# Designing an antibody against a DUF1876 protein

The target is a DUF1876 domain-containing protein from Pseudonocardiaceae.

Target sequence: MRLHIDDTAGTVLATATLTDENDESLSASGQFRPADTTTSGSRYELAAARALQRLSDALIIAADRSA

Starting antibody Fv, with its heavy chain (HC) and light chain (LC) each numbered sequentially: VH: QVQLVQSGAEVKKPGSSVKVSCKASGGSFRYLYISWVRQAPGQGLEWMGWILPRLGDTNYAQKFQGRVIITADESSNTAYMELNSLKSEDTAVYYCAKLPGIFYYDSSGNNYDNRDIWGQGTMVTVSS VL: DIVLTQTPLSLPVSLGDQASISCRSSQSLDKDDPFYGLHWYLQKPGQSPKLLIYKVSNRASGVPDRFSGSGSGTDFTLKISRVEAEDLGVYFCSQTFGDSPVTFGAGTKLELK

Backbone model:
Amino acid sequence: MRLHIDDTAGTVLATATLTDENDESLSASGQFRPADTTTSGSRYELAAARALQRLSDALIIAADRSA
Amino acid sequence: QVQLVQSGAEVKKPGSSVKVSCKASGGSFRYLYISWVRQAPGQGLEWMGWILPRLGDTNYAQKFQGRVIITADESSNTAYMELNSLKSEDTAVYYCAKLPGIFYYDSSGNNYDNRDIWGQGTMVTVSS
Amino acid sequence: DIVLTQTPLSLPVSLGDQASISCRSSQSLDKDDPFYGLHWYLQKPGQSPKLLIYKVSNRASGVPDRFSGSGSGTDFTLKISRVEAEDLGVYFCSQTFGDSPVTFGAGTKLELK
Repeated sequence: MRLHIDDTAGTVLATATLTDENDESLSASGQFRPADTTTSGSRYELAAARALQRLSDALIIAADRSA
Repeated sequence: QVQLVQSGAEVKKPGSSVKVSCKASGGSFRYLYISWVRQAPGQGLEWMGWILPRLGDTNYAQKFQGRVIITADESSNTAYMELNSLKSEDTAVYYCAKLPGIFYYDSSGNNYDNRDIWGQGTMVTVSS
Repeated sequence: DIVLTQTPLSLPVSLGDQASISCRSSQSLDKDDPFYGLHWYLQKPGQSPKLLIYKVSNRASGVPDRFSGSGSGTDFTLKISRVEAEDLGVYFCSQTFGDSPVTFGAGTKLELK
């Protein structure tokens, strides 16, 4: 699993990627939102936490996506 | 084939609140980001916020922050939008919708659901 | 919030005409970003909006190939090669970008002359 955080122009965007042995991947994003907490040190952690939560949801959806 | 069915039209007085329901049928909405979008008569579309029912995680448009409360009840497969301190300019049709929103994608570039789903809309009239 | 400016606001046509609707964003948008989307909806009278085009140029299921979307940066366009009666209504552009607020353009009414 790989986590990447990009802080560009005041936007903090985390991307979490899981890659399998066939080089296929699933990625999810998380972002620090304007309504979030005011401490600047927590911005990266919150963005990362959201990305990881969403990656977990995406895996469950993928496992359950049989019609 | 998830469908969204909304509660009926409401007439409200200024200063009161309204709570519109949005029931999913034909499948679970647990993992769908449910948005609320309103449209004043003869006007455009205005996004109010979304909820992820599984977590109760919400995001609100700044214009509605502090006046709107979006909730979900998984046991009844129903989302709710409550708008407080109503004014005449809140007269609108209120839609619940699953929009093409993209928080995840696979290595083929597919996100799992680029389809949209809209409720039929709920007219809320605010008048003295 | 990203502001989307649509032009024209009203587009009178005859059936069979080509129609073109512009959507300009207040910020440059990377159409190749997997978390970004510029979308187009049609709302027919008395109906809910319905997705036509997602992520700039992809037609939603069941949408005829006379509809096409294009653009990059700040400028995006919806084209209808030959307008049919069922195409009349109000067209909205919309943008999505992760957790950022969703925004819509003001709409373009496609109507008969």

Every structure and outcome here comes from computer prediction, with nothing measured in the lab.

## The target's arginines and strand backbone

What happens when the HC takes Y to E at position 33 and N to W at position 59? The pair is predicted to weaken binding sharply. In the starting design, our incumbent, HC Y33 in CDR-H1 hydrogen bonds to target R54, and HC N59 in CDR-H2 rests against target R33. The variant has no reliable modelled pose, and the loss cannot be assigned to either mutation.

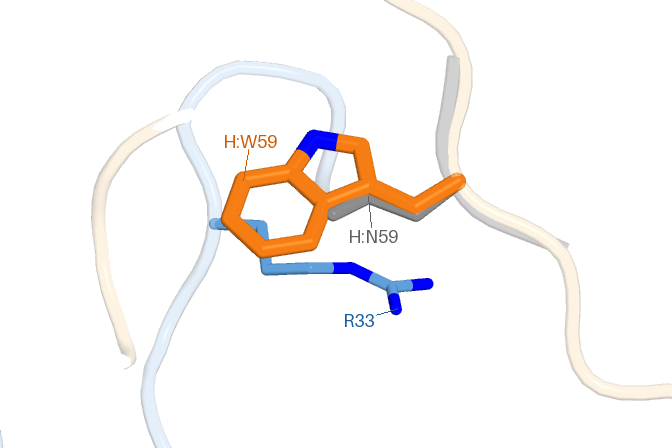
HC N to W at position 59 near target R33, overlaid on the earlier design's pose, with the old side chain gray, the new one orange and the target blue. Dashes in these pictures mark polar contacts in a single prediction; the discussion ignores those that don't recur across predictions.

How about S to Q at HC position 107, in CDR-H3? Predicted binding is essentially unchanged, so the incumbent stays. Serine packs against target S25 and hydrogen bonds to its backbone. Glutamine gives up the packing, and HC Y112 leaves target R65, but the backbone-to-backbone bond with S25 survives. The main chain seems to matter most here.

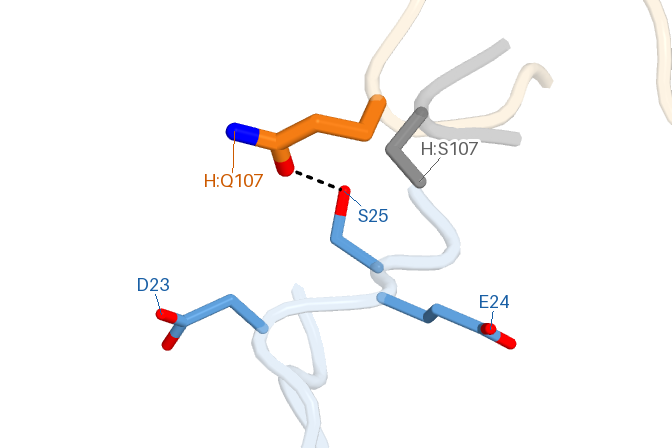
HC S to Q at position 107, beside target D23, E24 and S25.

What of Y to D at HC position 104, together with D to Y at LC position 99? This exchange is predicted to diminish binding greatly. HC Y104 lies against target A28 and A58, between strand and helix. LC D99, in CDR-L3, hydrogen bonds to target Q31 and forms salt bridges with target R33 and R54. The variant removes both the ring and the charge from those sites, and its placement is uncertain.

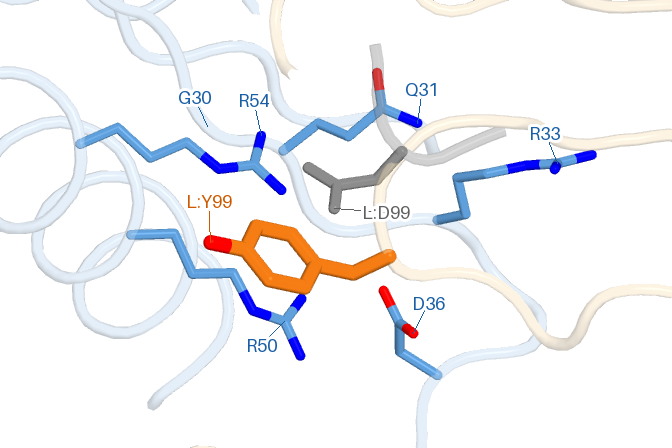
LC D to Y at position 99, with target Q31, R33, R50 and R54.

And Y to H at HC position 104, on its own? This too is predicted to weaken binding severely, leaving no dependable pose. Histidine is smaller and more polar than tyrosine, and aspartate more so. The nonpolar surface of target A28 and A58 probably needs a large ring to cover it.

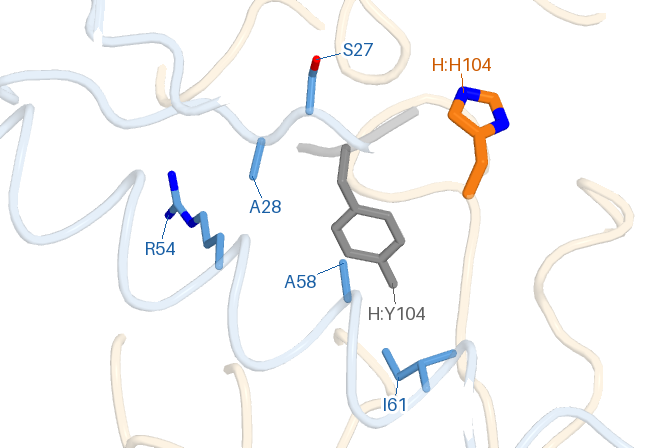
HC Y to H at position 104, overlaid on the earlier design's pose, with target A28, R54 and A58.

What does D to W at LC position 99 do alone? It is predicted to diminish binding steeply, and the complex cannot be modelled with confidence. Tryptophan is bulky and uncharged, so it likely fits poorly where aspartate paired with target R33 and R54.

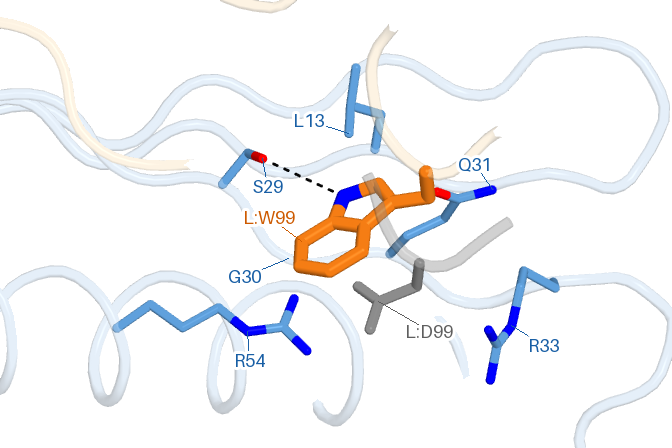
LC D to W at position 99, with target Q31, R33 and R54.

What about S to P at HC position 107? Proline is predicted to weaken binding, and no trustworthy pose emerges. It lacks a backbone NH and restricts the chain's shape, so it may disrupt the pairing with target S25 that both serine and glutamine maintain.

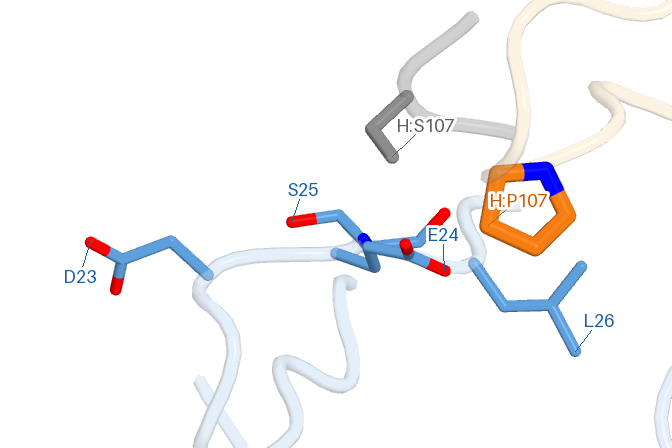
HC S to P at position 107, beside target E24, S25 and L26.

How does Y to R at HC position 33 fare? It is predicted to diminish binding, with the antibody's position left in doubt. Tyrosine's hydrogen bond partner is target R54, so arginine plausibly brings like charges together. Glutamate did not help in the earlier pair either, which suggests the neutral ring suits this spot.

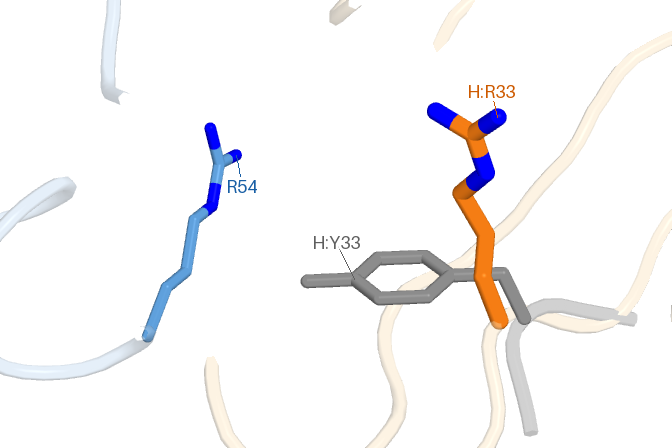
HC Y to R at position 33, with target R54.

And N to Q at HC position 59? The mutation is predicted to weaken binding, again without a reliable pose. Glutamine keeps the amide but adds a carbon. Since tryptophan is larger still, space beside target R33 may be tight.

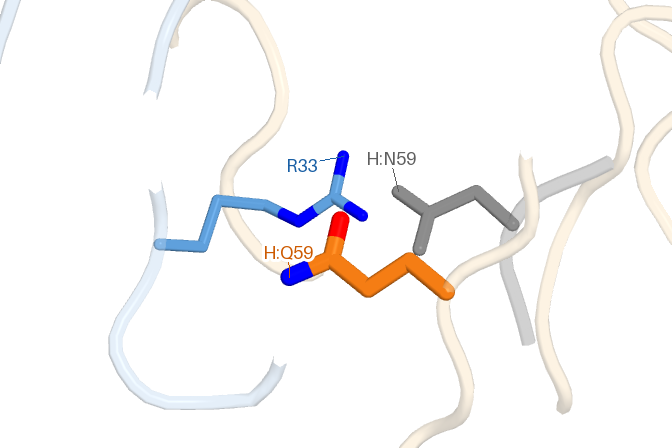
HC N to Q at position 59, with target R33.

## CDR-H3 and CDR-H1

What follows from I to P at HC position 102? It is predicted to boost binding, and this variant becomes the incumbent. Both side chains only graze target S29, while HC Y112 shifts from target L26 to I61. Direct contacts explain little, but proline may steady CDR-H3 just ahead of HC F103, whose backbone pairs with target S29.

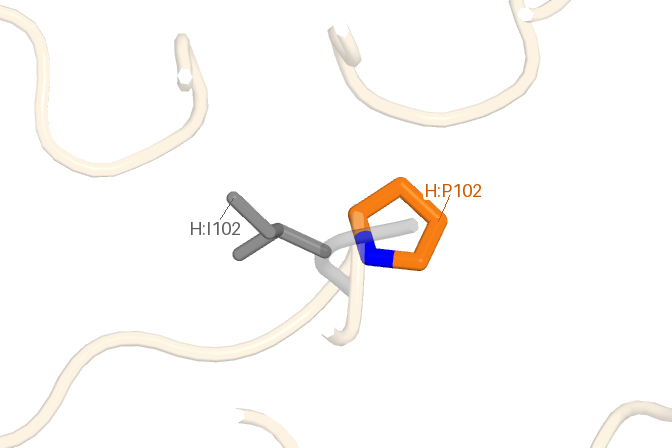
HC I to P at position 102, with no target residue near enough to draw.

What if the HC takes Y to G at position 31 and N to G at position 111? Together they are predicted to diminish binding. HC Y31 lies across D57, I60 and I61 on the target helix, whereas glycine merely brushes D57 and I61. Position 111 loses a faint contact with target R65. A new salt bridge from HC D57 to target R54 does not compensate. Lost helix coverage is a likely cause, though either glycine could also loosen its loop.

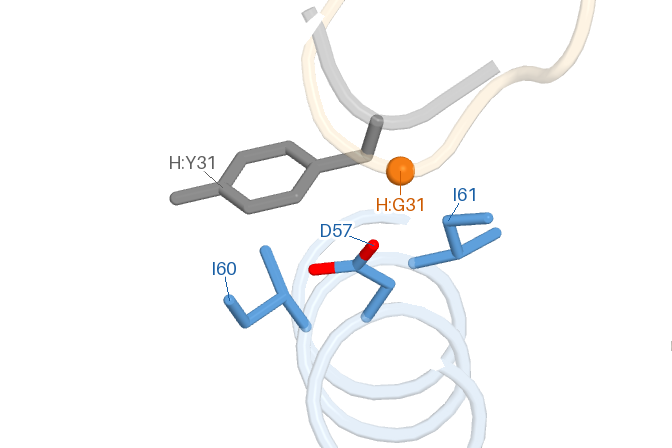
HC Y to G at position 31, with target D57, I60 and I61.

What about G to P at HC position 101? This is predicted to strengthen binding and is carried forward alongside HC P102. Neither glycine nor proline makes lasting contact with the target. HC Y112 returns from target I61 to L26, and HC D106 leaves L26. The benefit presumably comes from a stiffer loop, since glycine is the most flexible residue and proline the most constrained.

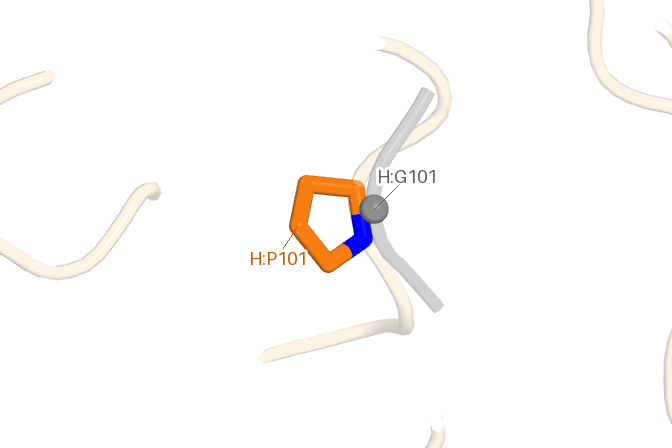
HC G to P at position 101, with no target residue near enough to draw.

## CDR-L1 and the face of the sheet

How does F to K at LC position 35 turn out? Lysine is predicted to weaken binding. LC F35 covers target T15, A28 and S29, while lysine packs only against target L13. The hydrogen bonds from HC Y104 and S107 to the backbones of target R54 and S25 also disappear. A flat ring seems better suited to this patch than a flexible, charged chain.

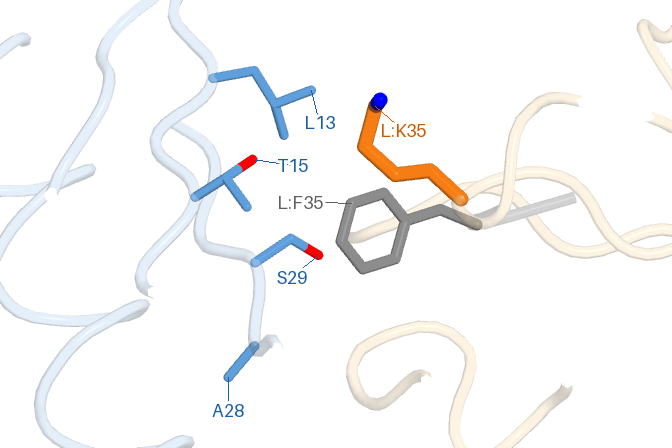
LC F to K at position 35, with target L13, T15, A28 and S29.

What of F to Y at HC position 103, combined with F to T at LC position 35? The combination is predicted to diminish binding markedly. HC Y103 retains the backbone bond to target S29 and the packing on target R54, and adds packing on S29. LC T35, however, scarcely reaches S29 and leaves target T15 and A28. That points toward the missing LC ring, although the tyrosine's own effect is not separated out.

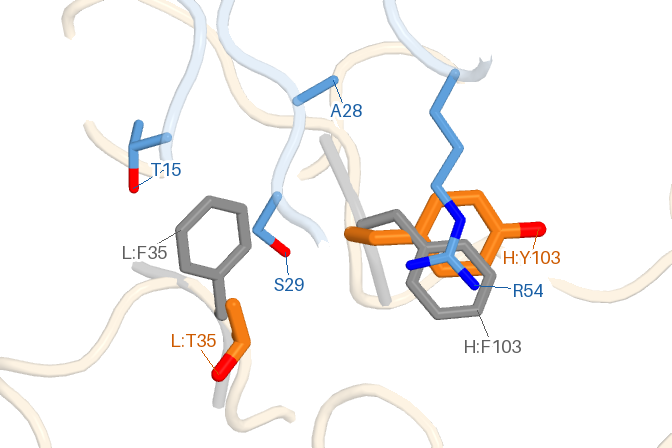
HC F to Y at position 103 and LC F to T at position 35, with target T15, A28, S29 and R54.

And F to R at LC position 35? It is predicted to weaken binding. Arginine reaches target L13 and S29 and hydrogen bonds to target Q31, but it abandons T15 and A28, and the same HC hydrogen bonds vanish as with lysine. Every replacement tried here uncovers T15 and A28, which suggests that covering them is phenylalanine's main contribution.

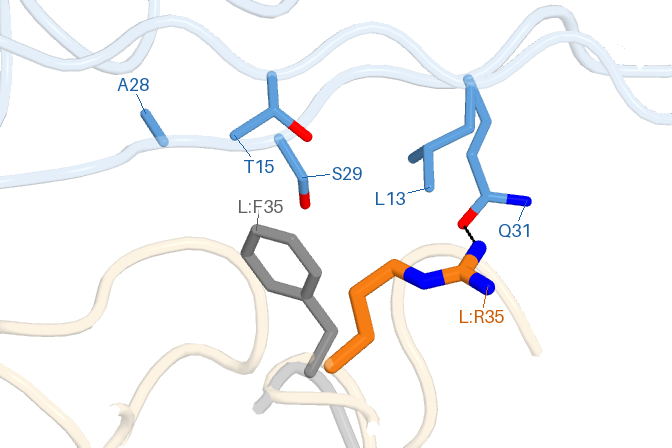
LC F to R at position 35, with target L13, T15, A28, S29 and Q31.

## CDR-H2 and the light-chain loops

What happens with L to Y at HC position 52 and D to N at LC position 33? The pair is predicted to boost binding, and both mutations join the incumbent. Leucine hardly meets target D57, whereas tyrosine packs against it and hydrogen bonds to it, a natural role for a hydroxyl beside a carboxylate. LC N33 lightly touches target L13, where aspartate had no stable contact. HC R54, LC F35 and LC F97 gain packing on target D57, S27 and L13 respectively, while HC Y31 leaves target I60. The tyrosine offers the clearer explanation, but either mutation may contribute.

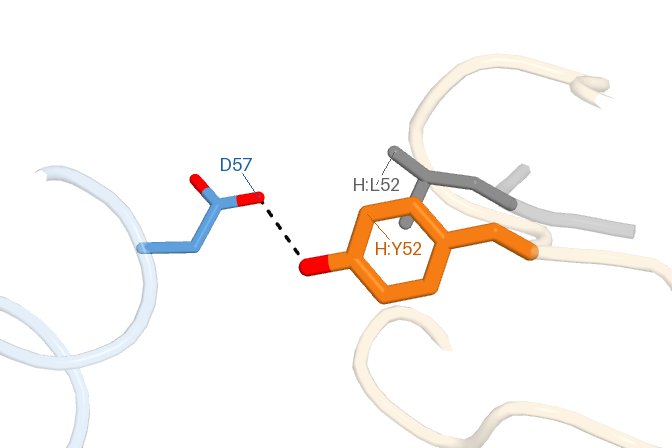
HC L to Y at position 52, with target D57.

How about P to S at HC position 102 with D to L at LC position 99? This variant is predicted to weaken binding substantially. Leucine packs against target G30, Q31 and R54, but aspartate's salt bridges and hydrogen bonds are gone. Serine loses the light touch on target S29 and may relax the loop. HC Y104 lets go of target R54, though HC L55 and D57 pick it up. Both mutations could hurt, and the result fits the earlier losses without LC D99.

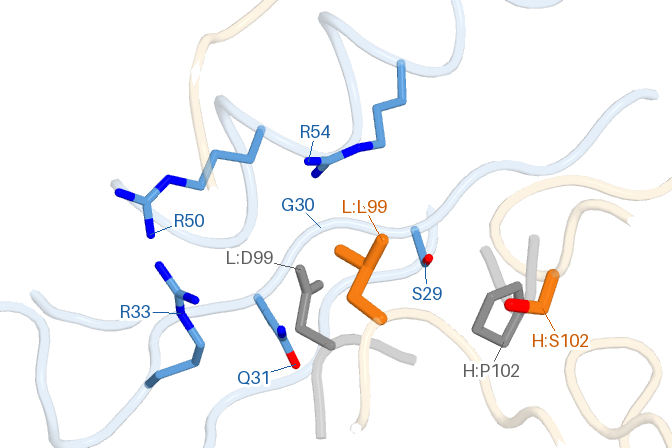
LC D to L at position 99 and HC P to S at position 102, with target S29, Q31, R33 and R54.

What do L to I at HC position 55 and G to S at LC position 98 bring? They are predicted to strengthen binding, making this the new incumbent. Isoleucine settles against target Q53, which leucine only skimmed. Serine hydrogen bonds to target S29 and packs on Q31, both barely within glycine's reach. HC W50 also gains contact with target R33, HC F103 adds backbone bonding to S29, and LC F97 meets Q31. These small changes appear to tighten the fit, though their shares are unknown.

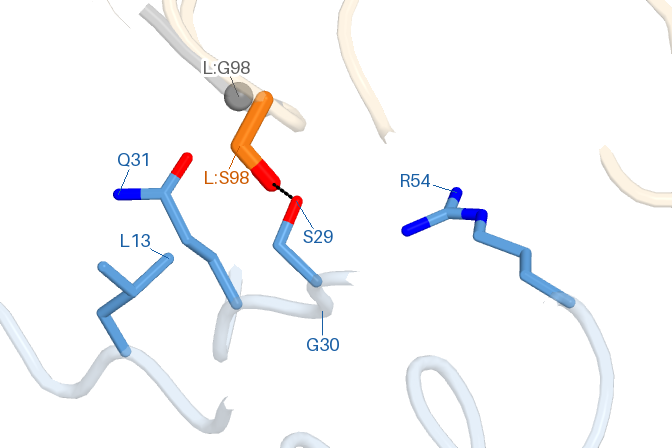
LC G to S at position 98, with target L13, S29 and Q31.

And S to L at LC position 98? Leucine is predicted to diminish binding. It packs on target L13 and Q31 but cannot hydrogen bond to S29. HC W50 and N59 lose target R33 and LC F35 loses target S27, despite new packing by HC Y31 and Y105. A small polar side chain seems the better fit.

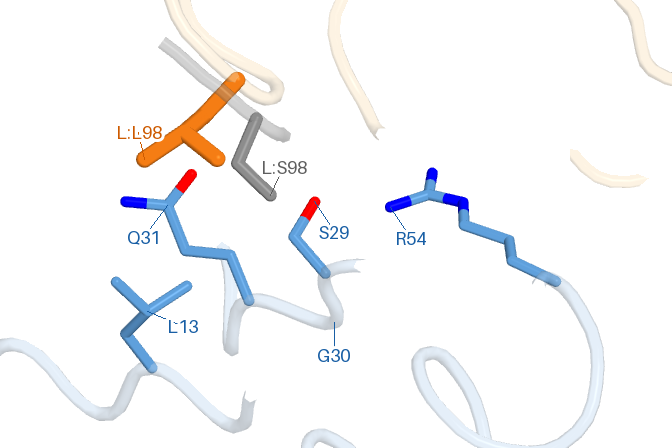
LC S to L at position 98, with target L13, S29 and Q31.

## What this target wants from a binder

The best design carries HC Y52, I55, P101 and P102, with LC N33 and S98. It has a confidently modelled interface and is predicted to bind far more strongly than the start.

Final sequence: VH: QVQLVQSGAEVKKPGSSVKVSCKASGGSFRYLYISWVRQAPGQGLEWMGWIYPRIGDTNYAQKFQGRVIITADESSNTAYMELNSLKSEDTAVYYCAKLPPPFYYDSSGNNYDNRDIWGQGTMVTVSS VL: DIVLTQTPLSLPVSLGDQASISCRSSQSLDKDNPFYGLHWYLQKPGQSPKLLIYKVSNRASGVPDRFSGSGSGTDFTLKISRVEAEDLGVYFCSQTFSDSPVTFGAGTKLELK

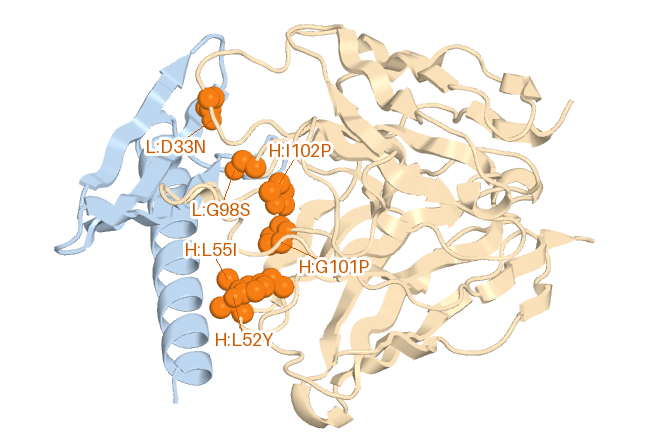
The final complex, with the target pale blue, the binder pale orange and the side chains that differ from the start as orange spheres.

The predictions favor a CDR-H3 whose backbone pairs with target S25, S27 and S29 through HC S107, Y105 and F103, preceded by prolines at HC 101 and 102. They favor large aromatic rings at HC 104, over target A28 and A58, and at LC 35, over target T15 and A28. Near target R33 and R54, they prefer aspartate at LC 99, tyrosine at HC 33 and a compact asparagine at HC 59. Serine suits LC 98, beside target S29. Along the helix, HC Y31, Y52 and I55 are favored, although each was tested only alongside another mutation.

The same predictions argue against proline at HC 107, smaller or charged replacements for the rings at HC 33, HC 104 and LC 35, extra bulk at HC 59, and hydrophobic substitutes for LC S98 or D99.